# Minibinder mutations against ribonuclease VapC

The target is ribonuclease VapC from the Microgenomates group.

Target sequence: MKRYQFDSDVIIWHLRGNGQIRNYLETLPEIFISIITIGEVYQGVRNKIELQVAKRFVSKSIAYPVNSAISFQAINLIEKYTLSNGLLTMDAVIAATALETNRILVTGNIKHFKVIRGLKVVDWRDLIN

Starting binder: PFDPFPREQREFLREVARLNAEGRLTRRELLAAQVWLDVAGHLAPESGFGRIDPRSFTDEAAVERFIDRLEEALS

Computed backbone of the complex, before any changes:
């Protein structure tokens, strides 16, 4: 059984009514995300309907906190990939969480994450087709 | 519900404060603490937490005051 972590953009597509993503996520017994993803999802809602969907999604998710190991790993990724590839701090935290928990990162932003050595990344479009 | 500030991370910040007070805080420890403060600021955008310099944690009381502020901001 593959262990996934879902990036924020996947959850935002779900909020925007993408039926393929919604149907897939509904098949999962649990949805693992970084705690960063909660903040990004709430900041991305456009109206009260999206906010209610987001709150329900978050209530069913396992949101992994940022501990010291993840913090040190994020620093390593920032040092290695910010200048070369423009890696942003929150993306470094998301990637560090996947690395420290040995999970495959599910995202539509493959280009940004694929350069990170050791990180397993999959496009959400590949999961639903 | 989730726990955005686990016990291990609270203990890490207390260690940062102790090392800072002793003049033994390394650059990597400072940066790791800053990453965590950036995360706290991301979770509470109007807080200013991401602008806190971890070297302002000069003792454990400073860390406890920050933790109280964080918990209030996220409640």
């Amino acid at each position: 059984m593959k262990r996934y972590q879902f990036d924020s953009d996947v959850i935002i597509w779900h909020l925007r009514g993408n039926g393929q993503i919604r149907n897939y996520l509904e098949t999962l017994p649990e949805i693992f995300i970084s705690i960063i993803t909660i903040g990004e999802v709430y900041q991305g809602v456009r109206n009260k309907i999206e906010l209610q969907v987001a709150k329900r999604f978050v209530s069913k998710s396992i949101a992994y906190p940022v501990n010291s190991a993840i913090s040190f790993q994020a620093i390593n990724l920032i040092e290695k990939y910010t200048l070369s590839n423009g890696l942003l701090t929150m993306d470094a935290v998301i990637a560090a969480t996947a690395l420290e928990t040995n999970r495959i990162l599910v995202t539509g932003n493959i280009k940004h994450f694929k350069v990170i050595r050791g990180l397993k990344v999959v496009d959400w479009r590949d999961l639903i087709n | 519900p989730f726990d955005p500030f686990p016990r291990e991370q609270r203990e890490f910040l207390r260690e940062v404060a102790r090392l800072n007070a002793e003049g033994r805080l390394t650059r990597r420890e400072l940066l790791a603490a800053q990453v965590w403060l950036d995360v706290a600021g991301h979770l509470a955008p109007e807080s200013g937490f991401g602008r806190i310099d971890p070297r302002s944690f000069t003792d454990e009381a400073a860390v406890e005051r920050f933790i109280d502020r964080l918990e209030e901001a996220l409640s």

All structures and binding outcomes here are computed predictions, untested by experiment.

## Phe2Tyr and Trp36Phe

Binder Phe2, in helix 1, packs against target Ile35 and Ile38. Binder Trp36, in helix 2, rests on target Val66 and hydrogen-bonds to its backbone. The mutant is computed to bind more tightly than the starting design and becomes the reference for comparison.

Tyr2 keeps both isoleucines, while Phe36 has no steady contact. Nearby, binder Val39 reaches target Met90, so the gain may come from resettling of the interface.

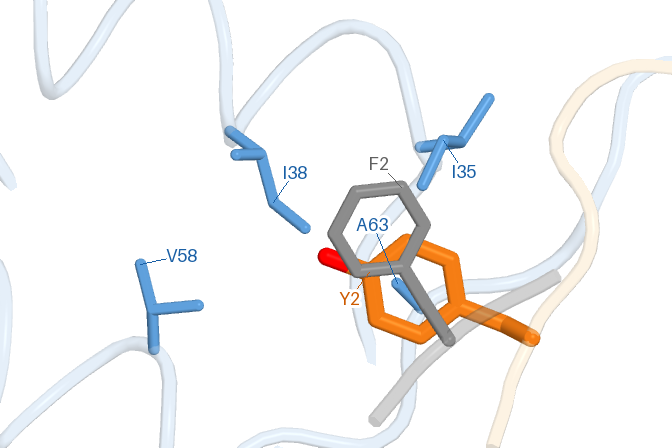
Phe2Tyr near target Ile35, Ile38, Val58 and Ala63, with the old side chain gray, the new one orange and target residues blue. The close-ups each come from a single predicted structure, whose polar contacts are dashed; a bond that most other predictions lack is treated as absent in the text.

## His42Phe and Glu46Gly

Binder His42, in helix 2, touches target Ile36, Glu40 and Met90, with hydrogen bonds to Gln43 and the Ile36 backbone. Binder Glu46 lies in a loop without steady contact. This mutant is predicted to bind more tightly and becomes the reference.

Phe42 gives up the Ile36 hydrogen bond but adds packing on target Gly39 and Gln43. Fuller nonpolar coverage plausibly helps, although Gly46, still out of contact, could contribute.

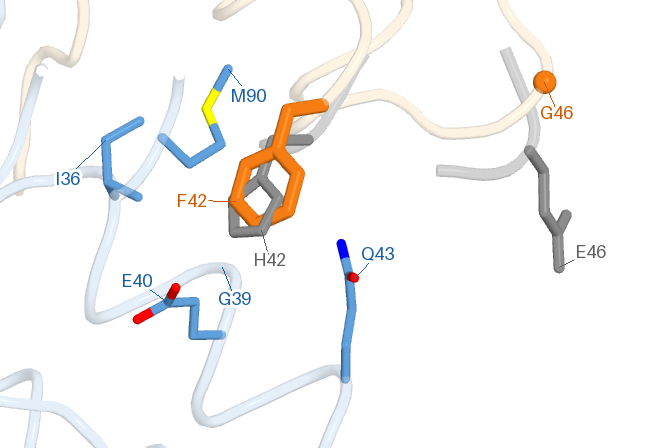
His42Phe and Glu46Gly, with target Ile36, Gly39, Glu40, Gln43 and Met90.

## Tyr2Arg and Phe42Met

Binder Tyr2 covers target Ile35 and Ile38, and binder Phe42 spans the patch from target Ile36 to Met90. Against the reference, predicted binding is far weaker.

Arg2 makes no steady contact, Met42 loses target Ile36 and the Gln43 hydrogen bond, and binder Arg27 loses a salt bridge to target Glu79. A charged side chain probably suits the isoleucines poorly, but either mutation could dominate.

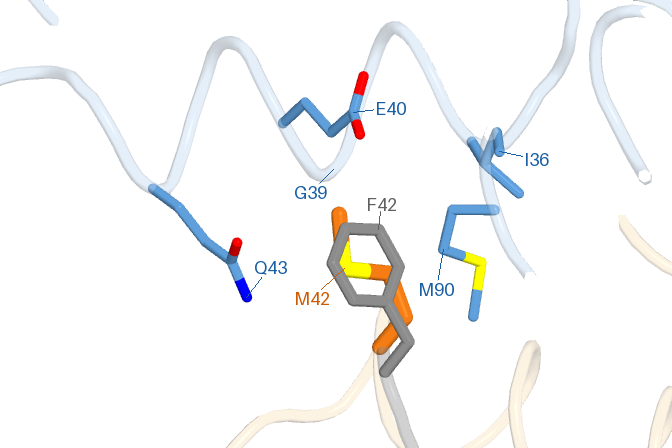
Phe42Met beside target Ile36, Gly39, Glu40, Gln43 and Met90.

## Tyr2Ile and Phe42Leu

The same binder rings, on target Ile35 and Ile38 and on the Ile36 patch, now become branched aliphatic side chains. The pair appears strongly detrimental to predicted binding.

Ile2 reaches only target Ile35, while Leu42 loses target Glu40, Met90 and the Gln43 hydrogen bond. Binder Gln9 and Arg27 also lose polar contacts. Hydrophobicity alone seems insufficient; shape probably matters too.

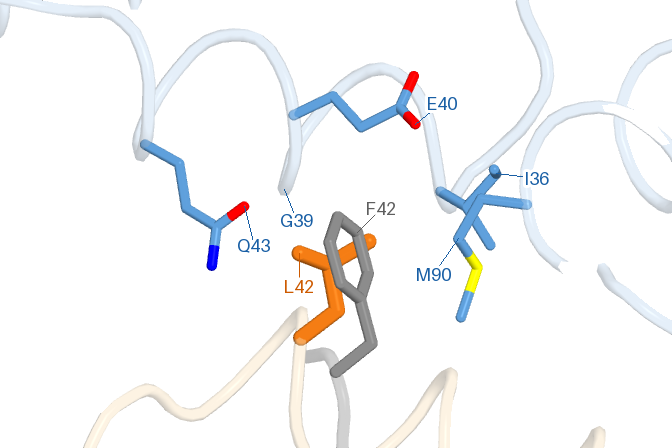
Phe42Leu beside target Ile36, Gly39, Glu40, Gln43 and Met90.

## Pro6Ile and Arg65Ala

Binder Pro6, in helix 1, packs on target Pro65, while binder Arg65, in helix 3, has no steady contact. The computed outcome is strongly positive for binding, and this mutant becomes the reference.

Neither new residue holds a target contact. Instead, the binder's N-terminus shifts: its Pro1 meets target Ile38, its Pro4 moves from target Ile35 to Pro65, and its Phe5 takes up Ile35. Removing a proline may let helix 1 settle differently, though the mutations are not tested separately.

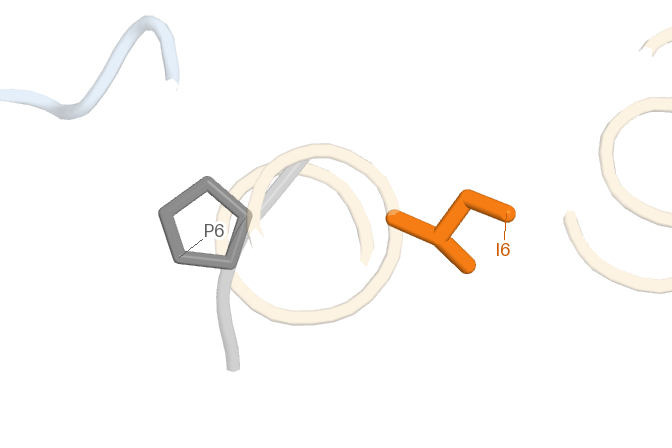
Pro6Ile, with the old binder laid onto the new pose and no target residue close enough to draw.

## Phe5Leu and Phe42Ala

Binder Phe5 bridges target Ile35 and Val66, while binder Phe42 covers the Ile36 patch. With both mutations, predicted binding is diminished.

Leu5 loses target Val66, and Ala42 retains only target Met90 and the backbone hydrogen bond to Gln43. Both smaller side chains probably leave nonpolar surface uncovered.

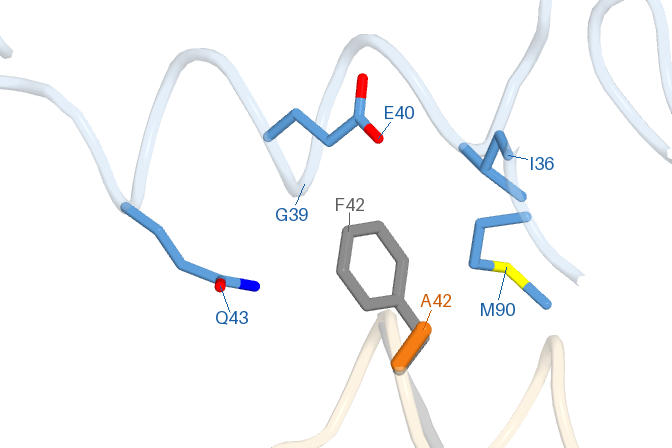
Phe42Ala beside target Ile36, Gly39, Glu40, Gln43 and Met90.

## Tyr2Phe and Asp38Gln

Binder Tyr2 lies on target Ile35 and Ile38, and binder Asp38, in helix 2, only grazes target Thr89 and Met90. Computed binding is essentially unaltered, and the reference stays.

Phe2 keeps both isoleucines, and Gln38 remains marginal. The ring at position 2 thus seems to matter more than its hydroxyl.

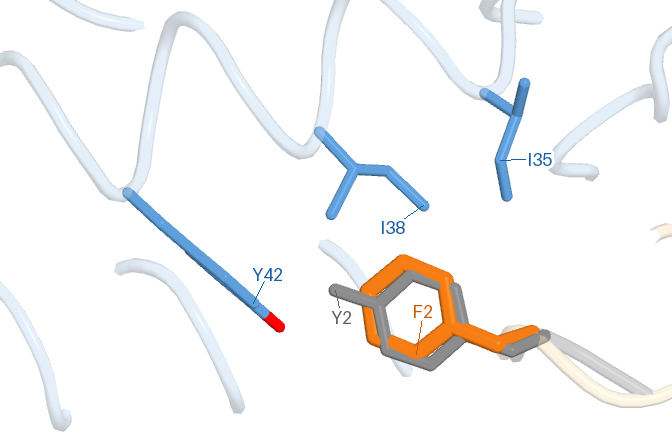
Tyr2Phe near target Ile35, Ile38 and Tyr42.

## Phe5Ile and Glu8His

Binder Phe5 touches target Ile35 and Val66, and binder Glu8, also in helix 1, lies along target Pro65, Val66 and Asn67. The mutant is predicted to bind more loosely than the reference.

Both new residues miss Val66, and binder Pro1 and Tyr2 lose target Ile38. Like leucine, isoleucine at position 5 seems too short to bridge its two partners.

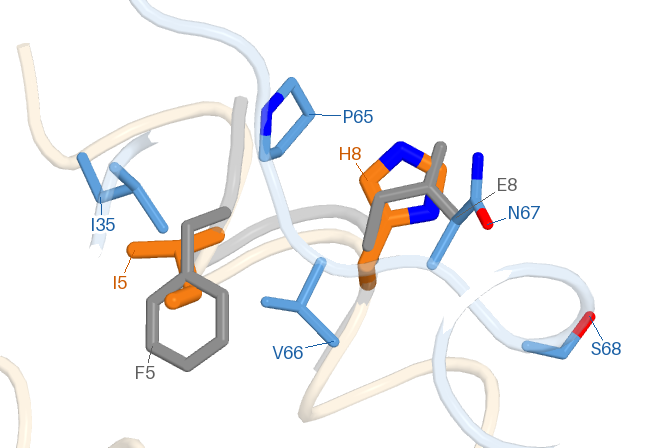
Glu8His and Phe5Ile, with target Ile35, Pro65, Val66, Asn67 and Ser68.

## Glu8Val and Ala32Ser

Binder Glu8 follows the target loop from Pro65 to Asn67, and binder Ala32, in helix 2, sits against target Phe72. Relative to the reference, predicted binding is weaker.

Val8 touches only Asn67. Ser32 keeps Phe72 and adds a hydrogen bond to target Ser71, but binder Phe12 loses Phe72. The new bond apparently does not repay the lost packing.

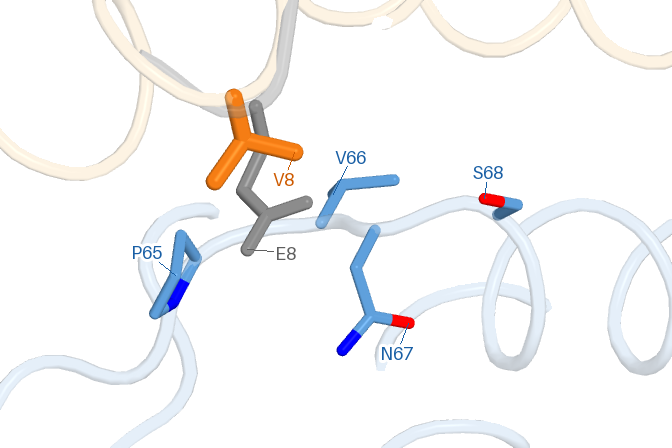
Glu8Val beside target Pro65, Val66, Asn67 and Ser68.

## Arg28Met and Pro45Phe

Binder Arg28, in helix 2, packs on target Phe72 and hydrogen-bonds to Asn76. Binder Pro45, in a loop, brushes target Gln43. These mutations appear detrimental to predicted binding.

Met28 packs on target Phe72 and Ile75 but loses the hydrogen bond, while Phe45 rests on Gln43. Binder Glu8 also slips off target Val66. Extra hydrophobic contact may be a poor exchange for arginine's polar partnership.

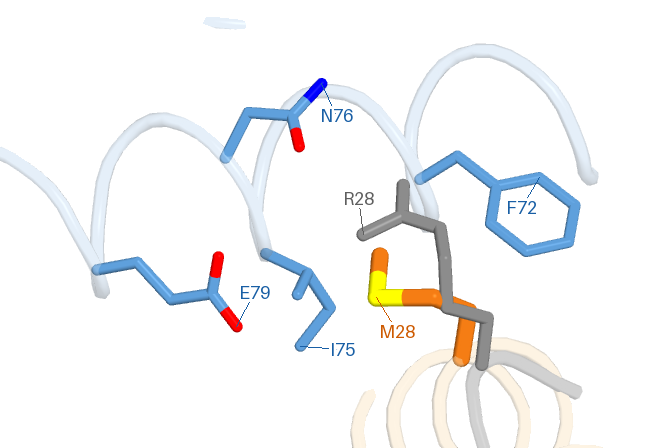
Arg28Met near target Phe72, Ile75, Asn76 and Glu79.

## Val35Ala and Leu43Phe

In helix 2, binder Val35 packs on target Ser71 and Ile75, and binder Leu43 on target Ile35. The computed outcome is strongly negative for binding.

Ala35 loses Ser71. Phe43 spreads onto target Ile36 and Gly39, while binder Tyr2 loses both its isoleucines and binder Pro1 loses Ile38. The larger ring may displace the N-terminus from the surface they share.

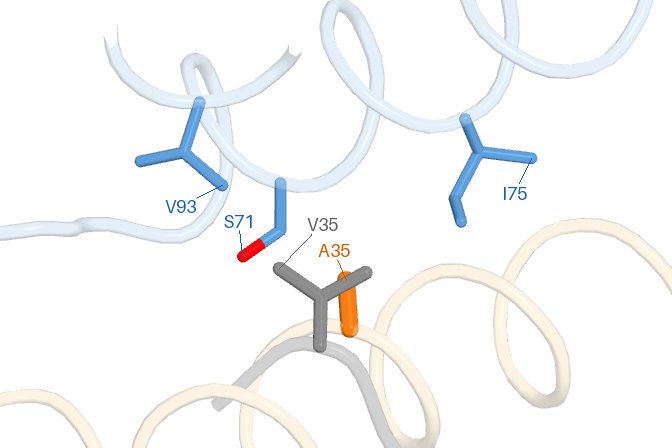
Val35Ala near target Ser71, Ile75 and Val93.

## Glu8Asp and Phe42Tyr

Binder Glu8 contacts target Pro65 through Asn67, and binder Phe42 covers the Ile36 patch. In their place, aspartate and tyrosine leave predicted binding greatly diminished.

The shorter Asp8 reaches only Asn67, and binder Tyr2 loses target Ile35. Tyr42 keeps all the phenylalanine's partners. Its hydroxyl might be awkward to bury, but the contacts do not explain so large a drop.

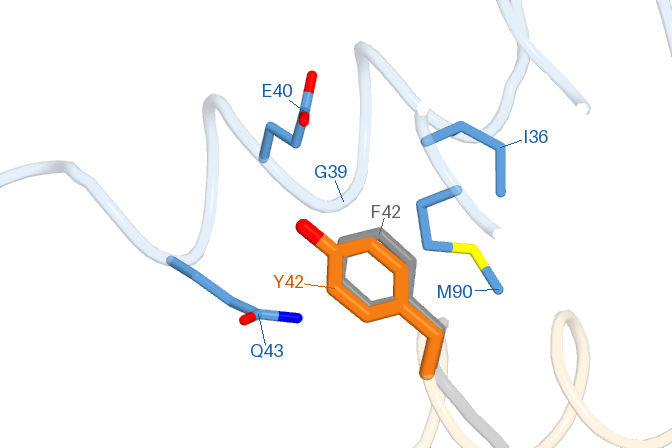
Phe42Tyr beside target Ile36, Gly39, Glu40, Gln43 and Met90.

## Phe36Trp and Phe42His

Both mutations restore starting residues. In the reference, binder Phe36 now packs on target Val66, Asn67, Ser68 and Ser71, while binder Phe42 occupies the Ile36 patch. The mutant is computed to bind more weakly.

Trp36 hydrogen-bonds to target Ser71 and His42 to target Glu40, but packing on Ser68, Ile36 and Gly39 disappears. This agrees with the earlier gain on replacing histidine with a nonpolar ring.

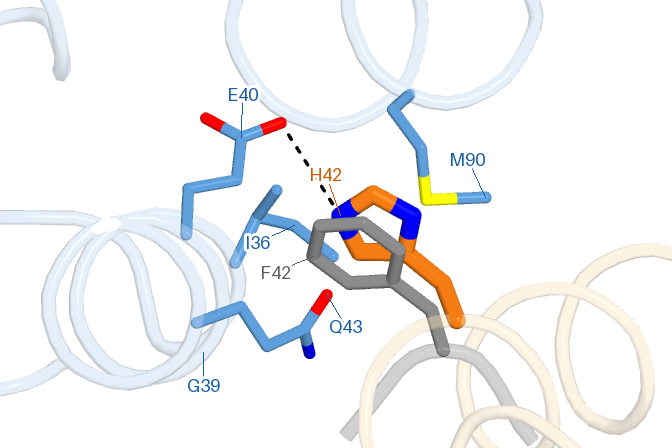
Phe42His beside target Ile36, Gly39, Glu40, Gln43 and Met90.

## Phe36Ala and Phe42Val

The same binder rings, facing the target's Val66 region and Ile36 patch, now become small side chains. Predicted binding is about the same as that of the reference, which stays.

Ala36 barely reaches target Ser71, while Val42 holds target Ile36, Gly39 and Met90. Binder Gln9 gains a hydrogen bond to the target Val66 backbone, and binder Val39 reaches target Val93. These gains may compensate; neither ring seems indispensable.

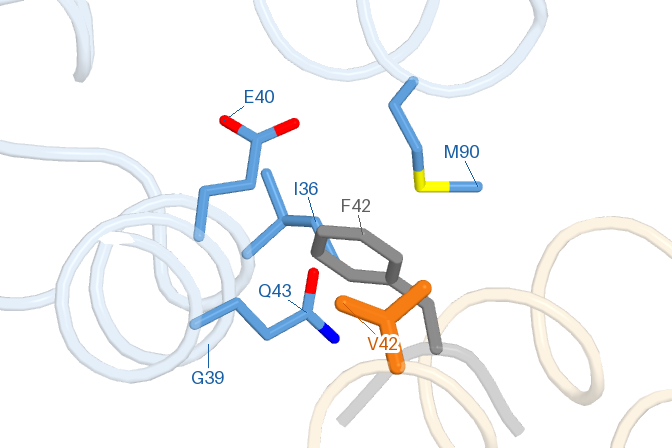
Phe42Val beside target Ile36, Gly39, Glu40, Gln43 and Met90.

## Glu8Asp and Leu31Ser

Binder Glu8 runs along the target's Pro65 loop, and binder Leu31, in helix 2, packs on target Ile75. Compared with the reference, predicted binding is weaker.

Ser31 still touches Ile75. Asp8 again retains only target Asn67, and binder Tyr2 again loses target Ile35. The repetition suggests that glutamate's length helps position helix 1, although serine may also cost something.

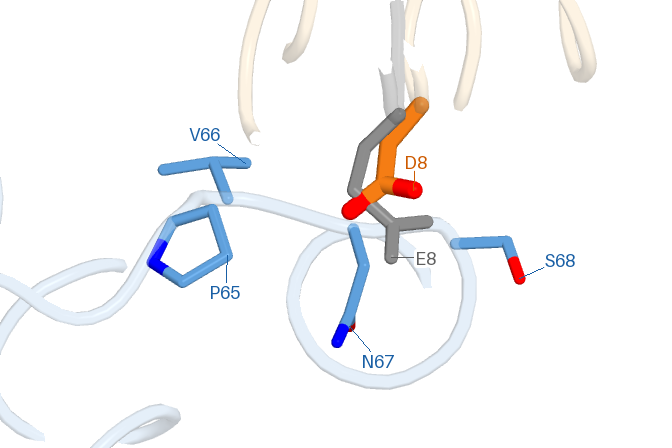
Glu8Asp beside target Pro65, Val66, Asn67 and Ser68.

## Tyr2Phe and Phe36Asp

Binder Tyr2 covers target Ile35 and Ile38, and binder Phe36 lies over target Val66, Asn67, Ser68 and Ser71. The pair appears inconsequential for predicted binding and is not carried forward.

Phe2 again preserves its contacts. Asp36 exchanges the ring's packing for a hydrogen bond to Ser71. This largely polar surface seems to accept quite different side chains.

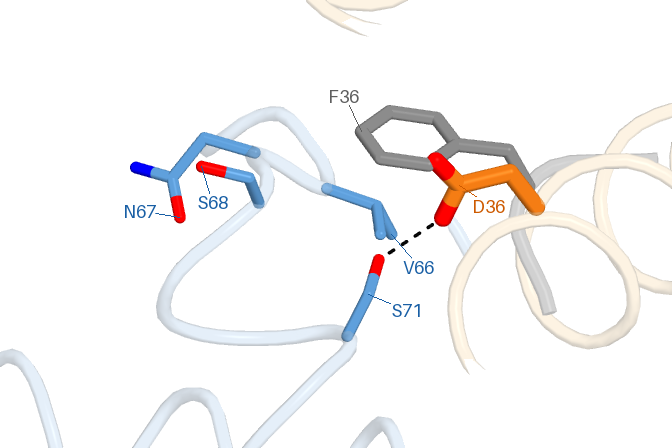
Phe36Asp near target Val66, Asn67, Ser68 and Ser71.

## Phe42Gln and Leu43Val

Binder Phe42 covers the target's Ile36 patch, and its neighbor Leu43 touches target Ile35. The computed outcome is strongly negative for binding.

Gln42 keeps only target Ile36 and Met90, while Val43 touches target Ile35 and Ile36. Binder Phe5 and Glu8 both lose target Val66. A polar amide probably suits this patch poorly, though valine may share responsibility.

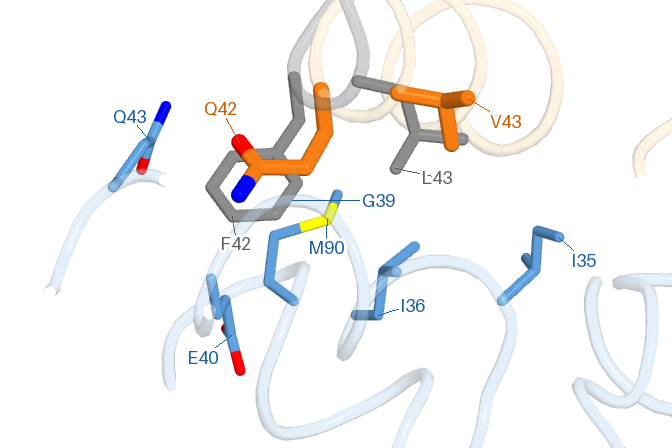
Phe42Gln and Leu43Val, with target Ile35, Ile36, Gly39, Glu40, Gln43 and Met90.

## Val35Phe and Phe36Tyr

Binder Val35 sits against target Ser71 and Ile75, beside binder Phe36 on the target's Val66 region. With these mutations, predicted binding is sharply diminished.

Phe35 extends to target Ala74, Thr89 and Val93, and Tyr36 hydrogen-bonds to the target Ser68 backbone. However, binder Leu31 loses target Ile75, and binder Val39 loses target Met90. The bulky Phe35 may wedge helix 2 away from the surface.

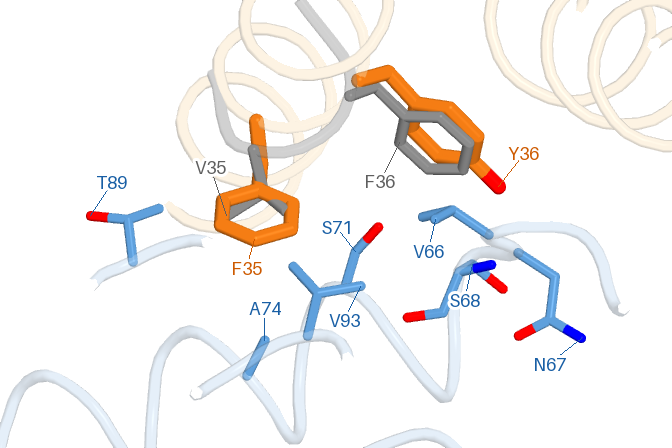
Val35Phe and Phe36Tyr, with target Val66, Asn67, Ser68, Ser71, Ala74, Thr89 and Val93.

## The resulting design

The best design carries Phe2Tyr, Pro6Ile, Trp36Phe, His42Phe, Glu46Gly and Arg65Ala. It is predicted to bind far better than the starting design, with a confidently modelled interface.

Final binder: PYDPFIREQREFLREVARLNAEGRLTRRELLAAQVFLDVAGFLAPGSGFGRIDPRSFTDEAAVEAFIDRLEEALS

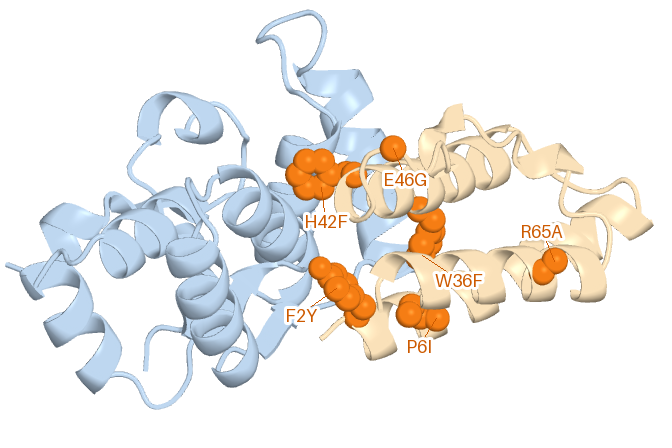
The final complex, with the target pale blue, the binder pale orange and side chains that differ from the start as orange spheres.

## What this target wants

Because the mutations come in pairs, individual preferences remain inferences. In helix 1, the predictions favor tyrosine or phenylalanine at binder position 2 over target Ile35 and Ile38, phenylalanine at 5 bridging target Ile35 and Val66, and glutamate at 8 along the target's Pro65 loop. The largest gain accompanies isoleucine at 6 and alanine at 65, both out of contact.

In helix 2, they favor binder Arg28 bonding to target Asn76, Leu31 and Val35 against target Ile75, Ala32 against target Phe72, and Leu43 against target Ile35. Binder position 42 is best served by a nonpolar side chain covering target Ile36, Gly39 and Met90 together, as phenylalanine does and valine does alongside Ala36. Binder position 36 is more permissive, accepting phenylalanine, alanine or aspartate in the combinations tried.

The predictions discourage nonaromatic residues at binder positions 2 and 5, shortening at 8, polar groups at 42, and size changes at 35 and 43. Added contacts or hydrogen bonds are not favored when neighboring residues lose their packing.